# Fitting a minibinder to a PepSY domain-containing protein

The surface this binder covers runs from a largely hydrophobic helix with a basic tip, through a proline-containing aromatic stretch, to strands bearing both nonpolar and charged side chains. It belongs to a PepSY domain-containing protein from Hyphomicrobiales.

Target sequence: MRKLAAAALASILLAPPFAYADQPGPDWMPMDQVMAKVKQSGYSQVTKLEADDGRWEGEGIKDGKKMDFHADPRTGQITSEKQDD

The binder has 93 residues and meets this surface with two helices, two strands and a loop.

Starting design: HHHEEEEKEKLEDIIIITALTILLITHIIQLKLVYYYRKEGGKLRYNQITGELEGADNSKKARITLKLIKKYQIIKTIVVIIAIILLIIIELQ

Backbone model:
């Protein structure tokens, strides 16, 4: 009992402080649906997907090239792409 | 026997309390560093693919602060590992 309580408390204290990180909104398309749409647009791999400034910002591989992209949070449509040189 | 088990339990309690105290203090320092990071114009982002906390910032001071936040996370991990090792050593006695 005491050791289980200590382990639970240590796990909470070990966690990074996520309270200040940007989070997807409650009305955003679920992430797995966004991933599906990104892959349908030609991305073979997605290495980063972050909520920022009201949109998805990501990195992935398209046609063997590393790409930076933005996606609309409600539709999953790619709104911009740029090759990451 | 009876006396030895009581001393062993007391030693384990000391290790656990000490580790939790260090974790609490380190966590509070980390929270203050996150506050200052955002005050310097830093943004914290959560990478949904890796599950890692990442920073976006436009100043050298903010980047130094972010590195300190990550350093304290490593320190917290090391404290837990050392505490576990010490508890295992005591149980093997």
């Amino acid at each position: 009992m005491r050791k289980l309580a200590a382990a639970a408390l240590a796990s909470i204290l070990l966690a990074p402080p996520f309270a200040y990180a940007d989070q997807p909104g409650p009305d955003w398309m679920p992430m797995d649906q966004v991933m599906a749409k990104v892959k349908q647009s030609g991305y073979s791999q997605v290495t980063k997907l972050e909520a920022d400034d009201g949109r998805w910002e990501g990195e992935g591989i398209k046609d063997g090239k590393k790409m930076d992209f933005h996606a609309d949070p409600r539709t999953g449509q790619i709104t911009s792409e740029k090759q990451d040189d | 026997h009876h006396h030895e088990e009581e001393e062993k339990e007391k030693l384990e309690d000391i290790i656990i309390i000490t580790a939790l105290t260090i974790l609490l203090i380190t966590h509070i320092i980390q929270l203050k560093l996150v506050y200052y990071y955002r005050k310097e114009g830093g943004k914290l982002r959560y990478n949904q693919i890796t599950g890692e906390l990442e920073g976006a910032d436009n100043s050298k001071k903010a980047r130094i602060t972010l590195k300190l936040i990550k350093k304290y996370q490593i320190i917290k991990t090391i404290v837990v590992i050392i505490a576990i090792i010490l508890l295992i050593i005591i149980e093997l006695q």

All structures and outcomes here are computed predictions, untested by experiment. Each design is made from, and compared with, the best so far, called the working design.

## The first strand and its loop

Problem: Binder Arg45 forms salt bridges with target Asp52 and Glu57, while binder Tyr46 rests on target Phe18. After Arg45 to Phe and Tyr46 to Phe, does the binder attach better?

Solution: No, it is predicted to attach less well. No reliable pose emerges. Losing the salt bridges is a plausible cause, but the two substitutions cannot be judged separately.

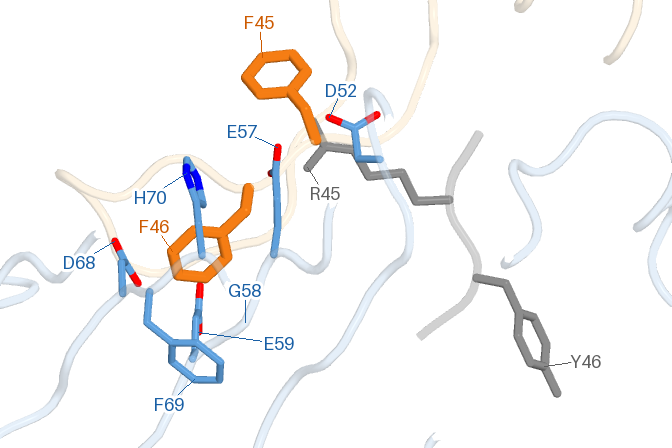
Arg45 to Phe and Tyr46 to Phe near target Asp52 and Glu57, with old side chains gray, new ones orange and target residues blue. Throughout, dashed lines are the polar contacts of just the one model drawn; only those that persist from model to model count as bonds in the text.

Problem: Binder Gln48, in the loop, touches target Met31, Leu49 and Trp56 and shares a backbone hydrogen bond with that leucine. Does Gln48 to Pro cost any binding?

Solution: Yes, predicted binding falls, and the binder's placement becomes uncertain. Proline lacks an amide hydrogen and restricts the backbone, which may disrupt the pairing.

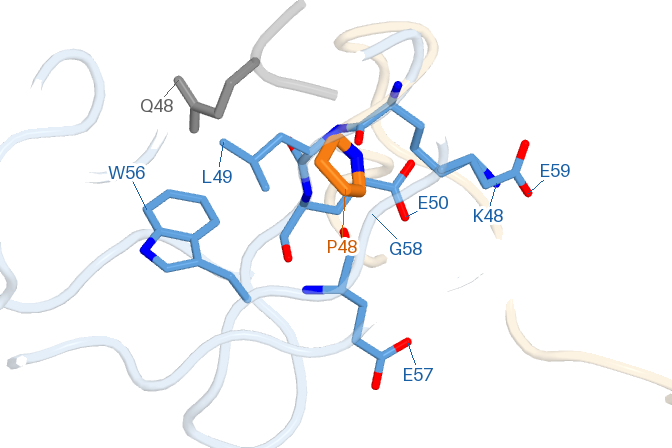
Gln48 to Pro near target Leu49 and Trp56.

## The helices and the second strand

Problem: Binder Lys76, on the second helix, lies against target Leu14 and hydrogen bonds to the backbone of target Leu13 and Ala15. Does Lys76 to Leu lose or gain affinity?

Solution: It loses predicted affinity, with no dependable pose. Leucine offers nonpolar surface but probably cannot make up for the hydrogen bonds of lysine's amino group.

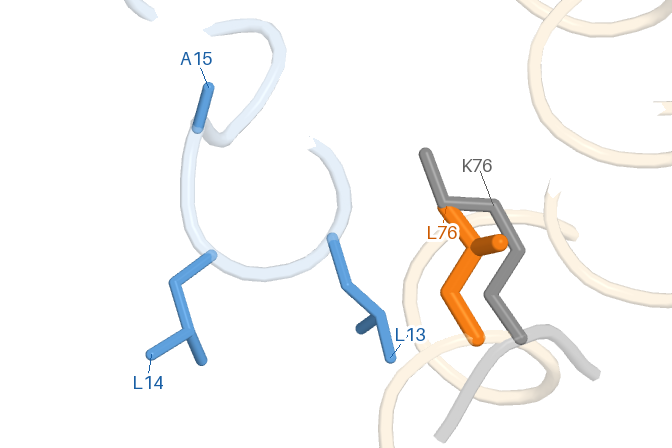
Lys76 to Leu beside target Leu13, Leu14 and Ala15.

Problem: Binder Gln73, on the same helix, touches target Pro16 and hydrogen bonds to the backbone of target Leu14. Is the Gln73 to Phe design a stronger binder?

Solution: Yes, it is predicted to be stronger and becomes the working design. The ring covers target Leu14, Ala15, Pro16 and Pro17, and binder Gln30 gains a hydrogen bond to target Tyr20. Burying this nonpolar stretch likely outweighs the bond glutamine made.

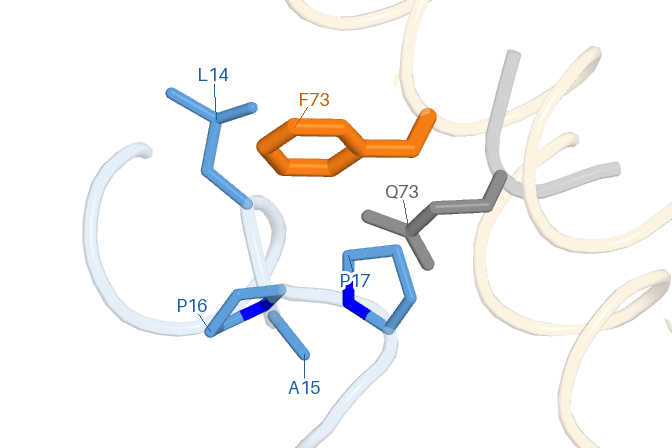
Gln73 to Phe beside target Leu14, Ala15, Pro16 and Pro17.

Problem: Binder His27, on the first helix, touches target Leu13 and hydrogen bonds to its backbone; binder Glu54, on the second strand, sits near target Glu50. Do His27 to Tyr and Glu54 to Lys together favor or disfavor binding?

Solution: They strongly favor predicted binding, and both are carried forward. Binder Tyr27 contacts target Leu13, Ala15 and Tyr20, while binder Lys54 only grazes target Glu50. Broader aromatic packing and relief of charge repulsion may each contribute, though neither is tested alone.

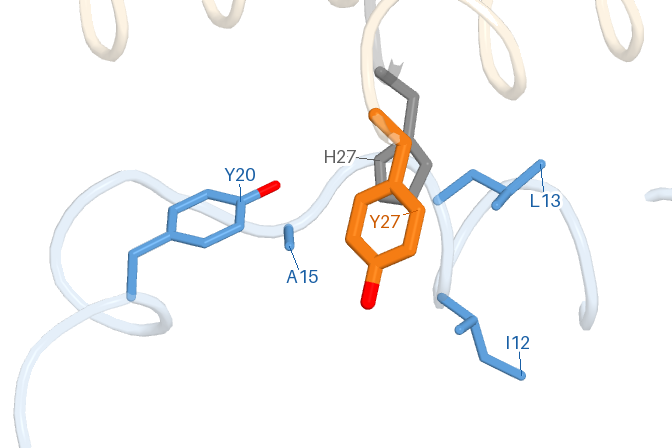
His27 to Tyr beside target Leu13, Ala15 and Tyr20.

## The target's strand edge and hydrophobic helix

Problem: Binder Asn47, on the first strand, hydrogen bonds to the backbone of target Thr47 and Leu49. After Asn47 to Arg, does the binder attach better?

Solution: No, modelled attachment is far poorer, and the complex has no trustworthy arrangement. Arginine is probably too long to reproduce asparagine's close backbone contacts.

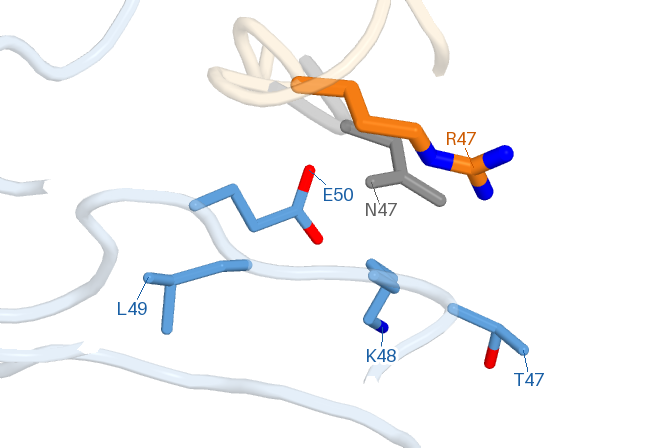
Asn47 to Arg near target Thr47, Lys48, Leu49 and Glu50.

Problem: Binder Leu23, on the first helix, presses against target Ala10 and Leu13. Does Leu23 to Ser cost any binding?

Solution: Yes, some predicted binding is lost. Serine still touches target Leu13 but not Ala10, and binder Leu20 loses contact with target Ala6 and Ala10. A small polar residue likely loosens the hydrophobic seam between the helices.

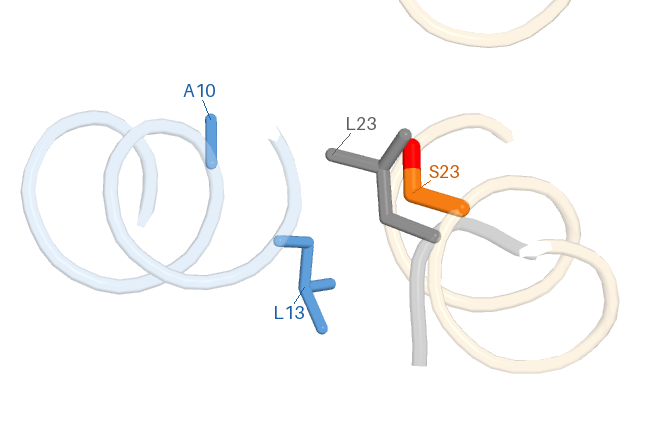
Leu23 to Ser beside target Ala10 and Leu13.

Problem: Besides bonding to the backbone, binder Asn47 lies against target Lys48 and Glu50. Does Asn47 to Glu lose or gain affinity relative to the working design?

Solution: Computed affinity drops sharply, leaving no clear pose. Glutamate's charged side chain cannot donate hydrogen bonds and may repel target Glu50. Since both charges fare badly here, the short neutral amide seems to be what matters.

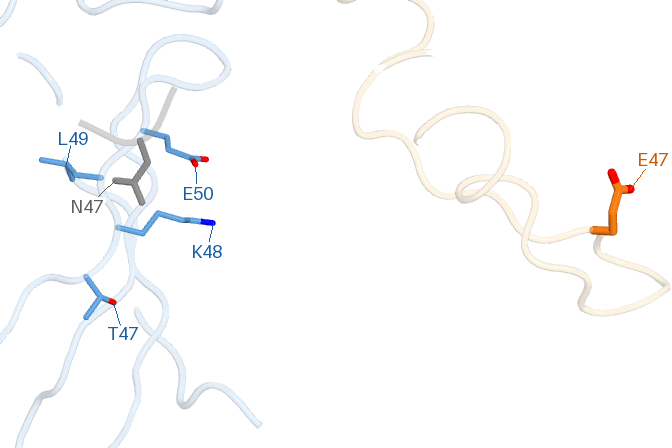
Asn47 to Glu near target Lys48 and Glu50.

## Side chains along the strand and loop

Problem: Binder Leu44, on the first strand, contacts target Tyr20 and Ala21 and pairs with the backbone of target Asp22. Is the Leu44 to Val design a stronger binder?

Solution: No, it is predicted to be much weaker and cannot be placed reliably. Valine is shorter and branches nearer the backbone, so it may miss the surface leucine reaches.

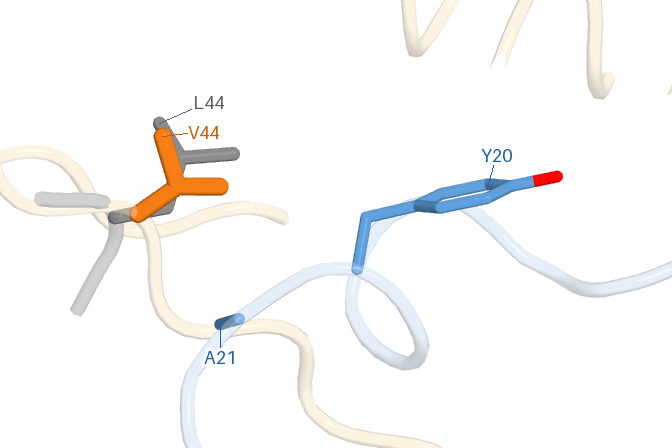
Leu44 to Val near target Tyr20 and Ala21.

Problem: Binder Gln48 still touches target Met31 and Trp56 and pairs with the backbone of target Leu49. In the present working design, does Gln48 to Pro favor or disfavor binding?

Solution: It heavily disfavors modelled binding, again without a settled pose. The gains elsewhere apparently cannot offset proline's constraint on this loop.

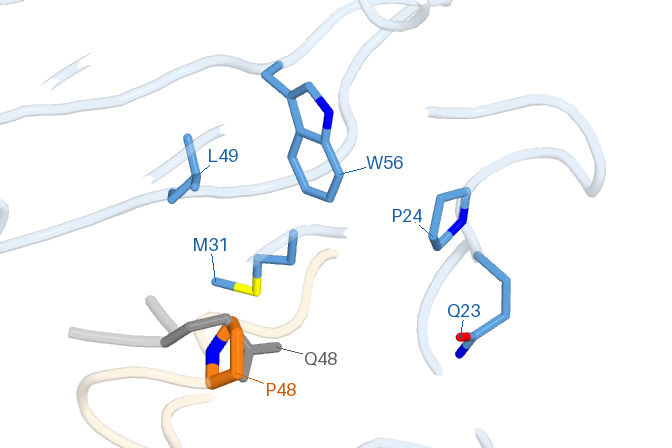
Gln48 to Pro near target Met31, Leu49 and Trp56.

Problem: Binder Glu12, on the first helix, forms a salt bridge with target Lys3; binder Ile49, in the loop, nestles against target Met35 and Val46 through Leu49. After Glu12 to Asp and Ile49 to Trp, does the binder attach better?

Solution: No, it is expected to attach far less well, and its position is unresolved. Tryptophan may crowd the site, or the shorter aspartate may weaken the salt bridge; either or both could be responsible.

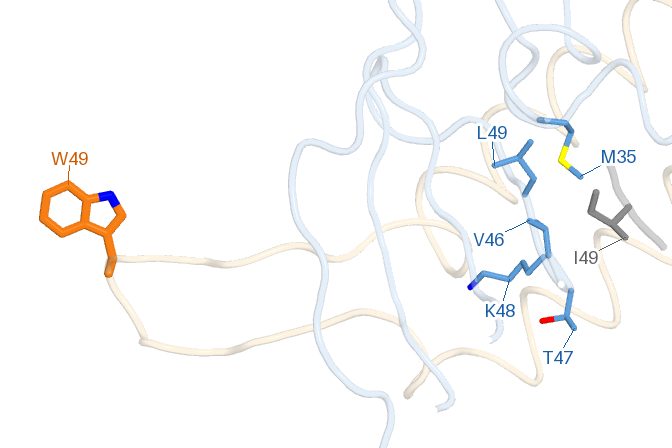
Ile49 to Trp near target Met35, Val46 and Leu49.

Problem: Binder Arg45 lies along target Glu50 and forms a salt bridge with target Asp52. Does Arg45 to Met cost any binding?

Solution: Yes, the predicted loss is large, with no credible pose. Methionine is also long and flexible but uncharged, suggesting that this acidic patch needs a positive partner.

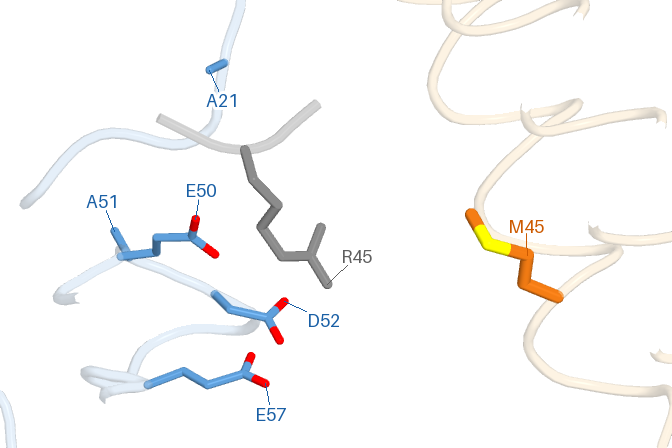
Arg45 to Met near target Glu50, Asp52 and Glu57.

Problem: Binder Leu44 rests against target Tyr20 and Ala21. Does Leu44 to Arg lose or gain affinity?

Solution: It loses a great deal of predicted affinity, and its contacts cannot be read with confidence. A charged group probably suits this nonpolar contact poorly. Together with valine's result, this suggests that both shape and hydrophobicity count.

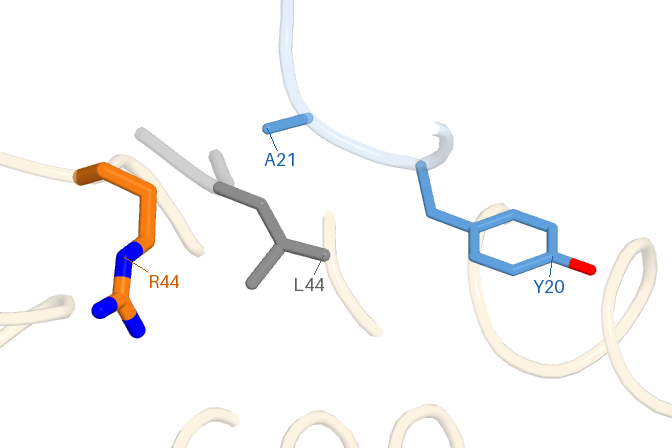
Leu44 to Arg near target Tyr20 and Ala21.

## The target's proline stretch and neighboring patches

Problem: Binder Phe73 covers target Leu14 through Pro17. Does Phe73 to Gln, restoring the starting residue, give a stronger binder?

Solution: No, it is predicted to be far weaker. Glutamine hydrogen bonds to the backbone of target Leu14 and Ala15 and touches target Pro17, but binder Ile69 and Lys70 lose contact with that proline. The polar bonds seem a poor exchange for the ring's coverage.

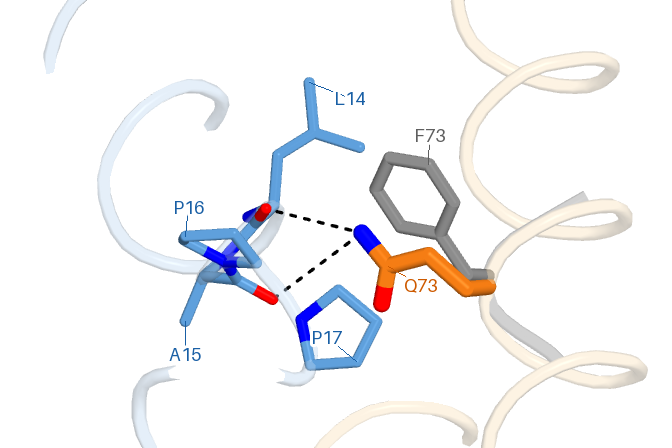
Phe73 to Gln beside target Leu14, Ala15, Pro16 and Pro17.

Problem: Binder Leu24, on the first helix, touches target Leu13, and binder Ile49 meets the patch around target Met35 and Val46. Do Leu24 to Gln and Ile49 to Met favor or disfavor binding?

Solution: They greatly disfavor computed binding and yield no convincing pose. Added polarity in the helical seam or a poorer fit in the loop could explain this, but their effects are not separated.

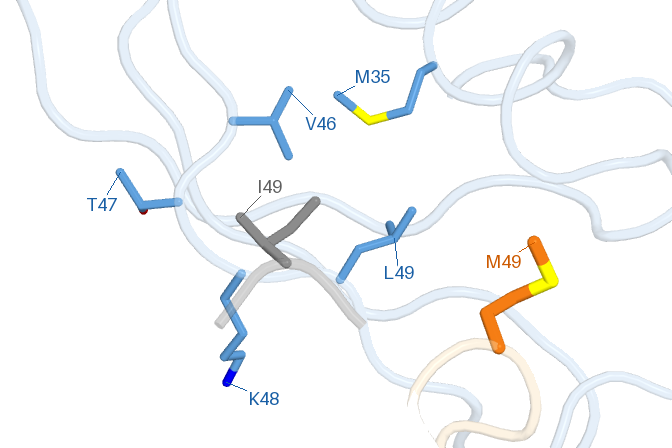
Ile49 to Met near target Met35, Val46 and Leu49.

Problem: Binder Tyr46, on the first strand, leans on target Phe18. After Tyr46 to Lys, does the binder attach better?

Solution: No, predicted attachment is much worse, and the bound geometry is uncertain. A flexible, charged chain likely cannot replace the broad contact between aromatic residues.

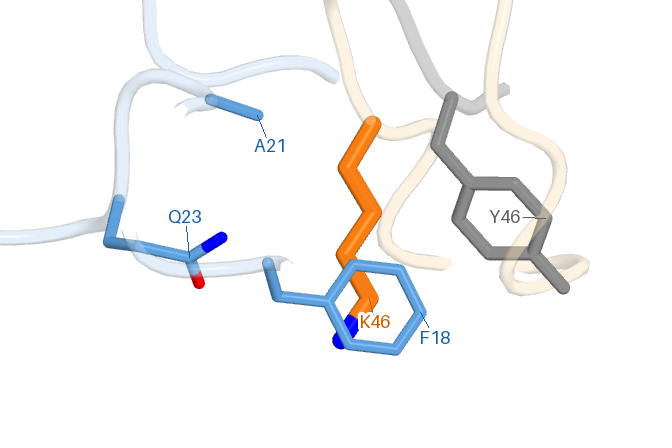
Tyr46 to Lys near target Phe18, Ala21 and Gln23.

Problem: Binder Ile17, on the first helix, makes no consistent target contact, whereas binder Asn47 bonds to the backbone of target Thr47 and Leu49. Do Ile17 to Met and Asn47 to Ile cost any binding?

Solution: Yes, modelled binding falls steeply, with no well-defined pose. Isoleucine's side chain cannot hydrogen bond, which fits the other losses at binder position 47, though an effect of the methionine cannot be excluded.

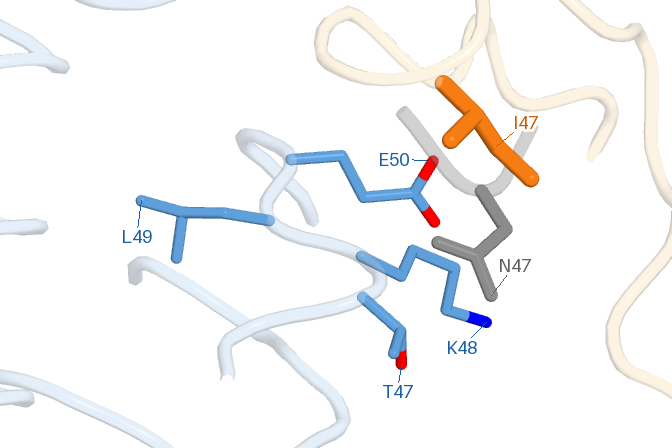
Asn47 to Ile near target Thr47 and Leu49.

Problem: Binder Phe73 lies across target Leu14, Ala15, Pro16 and Pro17. Does Phe73 to Asn lose or gain affinity?

Solution: It loses heavily in predicted affinity. Asparagine merely brushes target Leu14 and Tyr20, while binder Leu53 loses target Phe18 and binder Ile69 loses target Pro17. As with glutamine, an amide appears unable to sustain the surrounding hydrophobic packing.

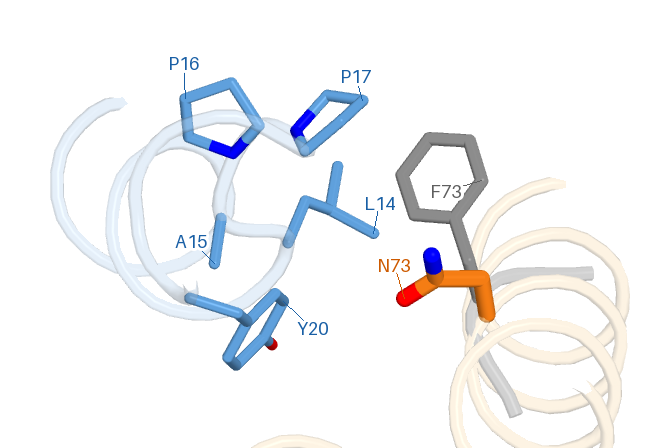
Phe73 to Asn near target Leu14, Pro17 and Tyr20.

Problem: Binder Ile49 sits against target Met35 and Val46 through Leu49. Is the Ile49 to Leu design a stronger binder?

Solution: Yes, it is predicted to be stronger, and the substitution is kept. Leucine touches the same target residues, so those contacts alone do not explain the gain. Neighboring binder Gln48 gains a hydrogen bond to target Gln23 and contact with target Pro24, while giving up its packing against target Leu49. The different branching may let the loop settle more favorably.

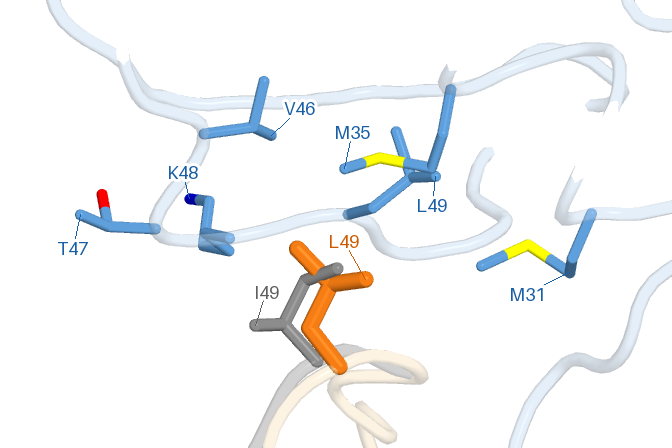
Ile49 to Leu near target Met31, Met35, Val46 and Leu49.

## The whole interface

The best design overall carries His27 to Tyr, Ile49 to Leu, Glu54 to Lys and Gln73 to Phe. It is predicted to bind far better than the start, with a confidently modelled interface.

Final design: HHHEEEEKEKLEDIIIITALTILLITYIIQLKLVYYYRKEGGKLRYNQLTGELKGADNSKKARITLKLIKKYFIIKTIVVIIAIILLIIIELQ

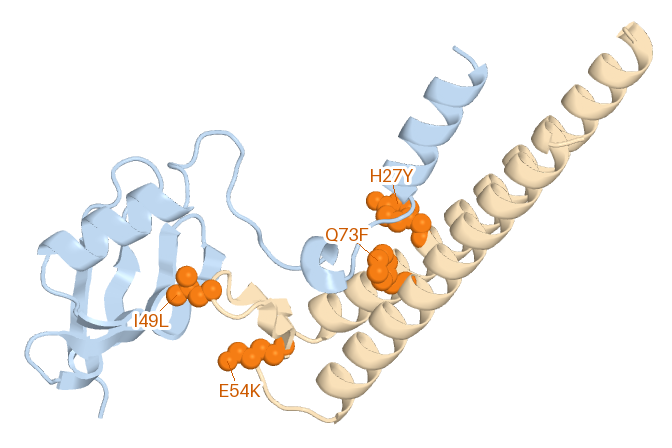
The final complex, with the target pale blue, the binder pale orange and side chains that differ from the start as orange spheres.

Over the target's first helix and proline stretch, the predictions favor broad nonpolar coverage. Binder leucines 20, 23 and 24 line the helix, binder Phe73 spans target Leu14 through Pro17, and binder Tyr46 meets target Phe18. Binder Tyr27 and Lys54 are supported as a pair. Shape appears to matter too, with leucine preferred over valine at binder position 44 and over isoleucine at 49.

Where the target exposes backbone or charge, the predictions favor matching polar groups: binder Asn47 and Lys76 for hydrogen bonds to the target backbone, binder Gln48 for backbone pairing, and binder Arg45 against target Glu50, Asp52 and Glu57.

In the binder, they argue against proline at 48, loss of positive charge at 45 or 76, charged residues at 44, 46 or 47, serine at 23 and polar amides at 73.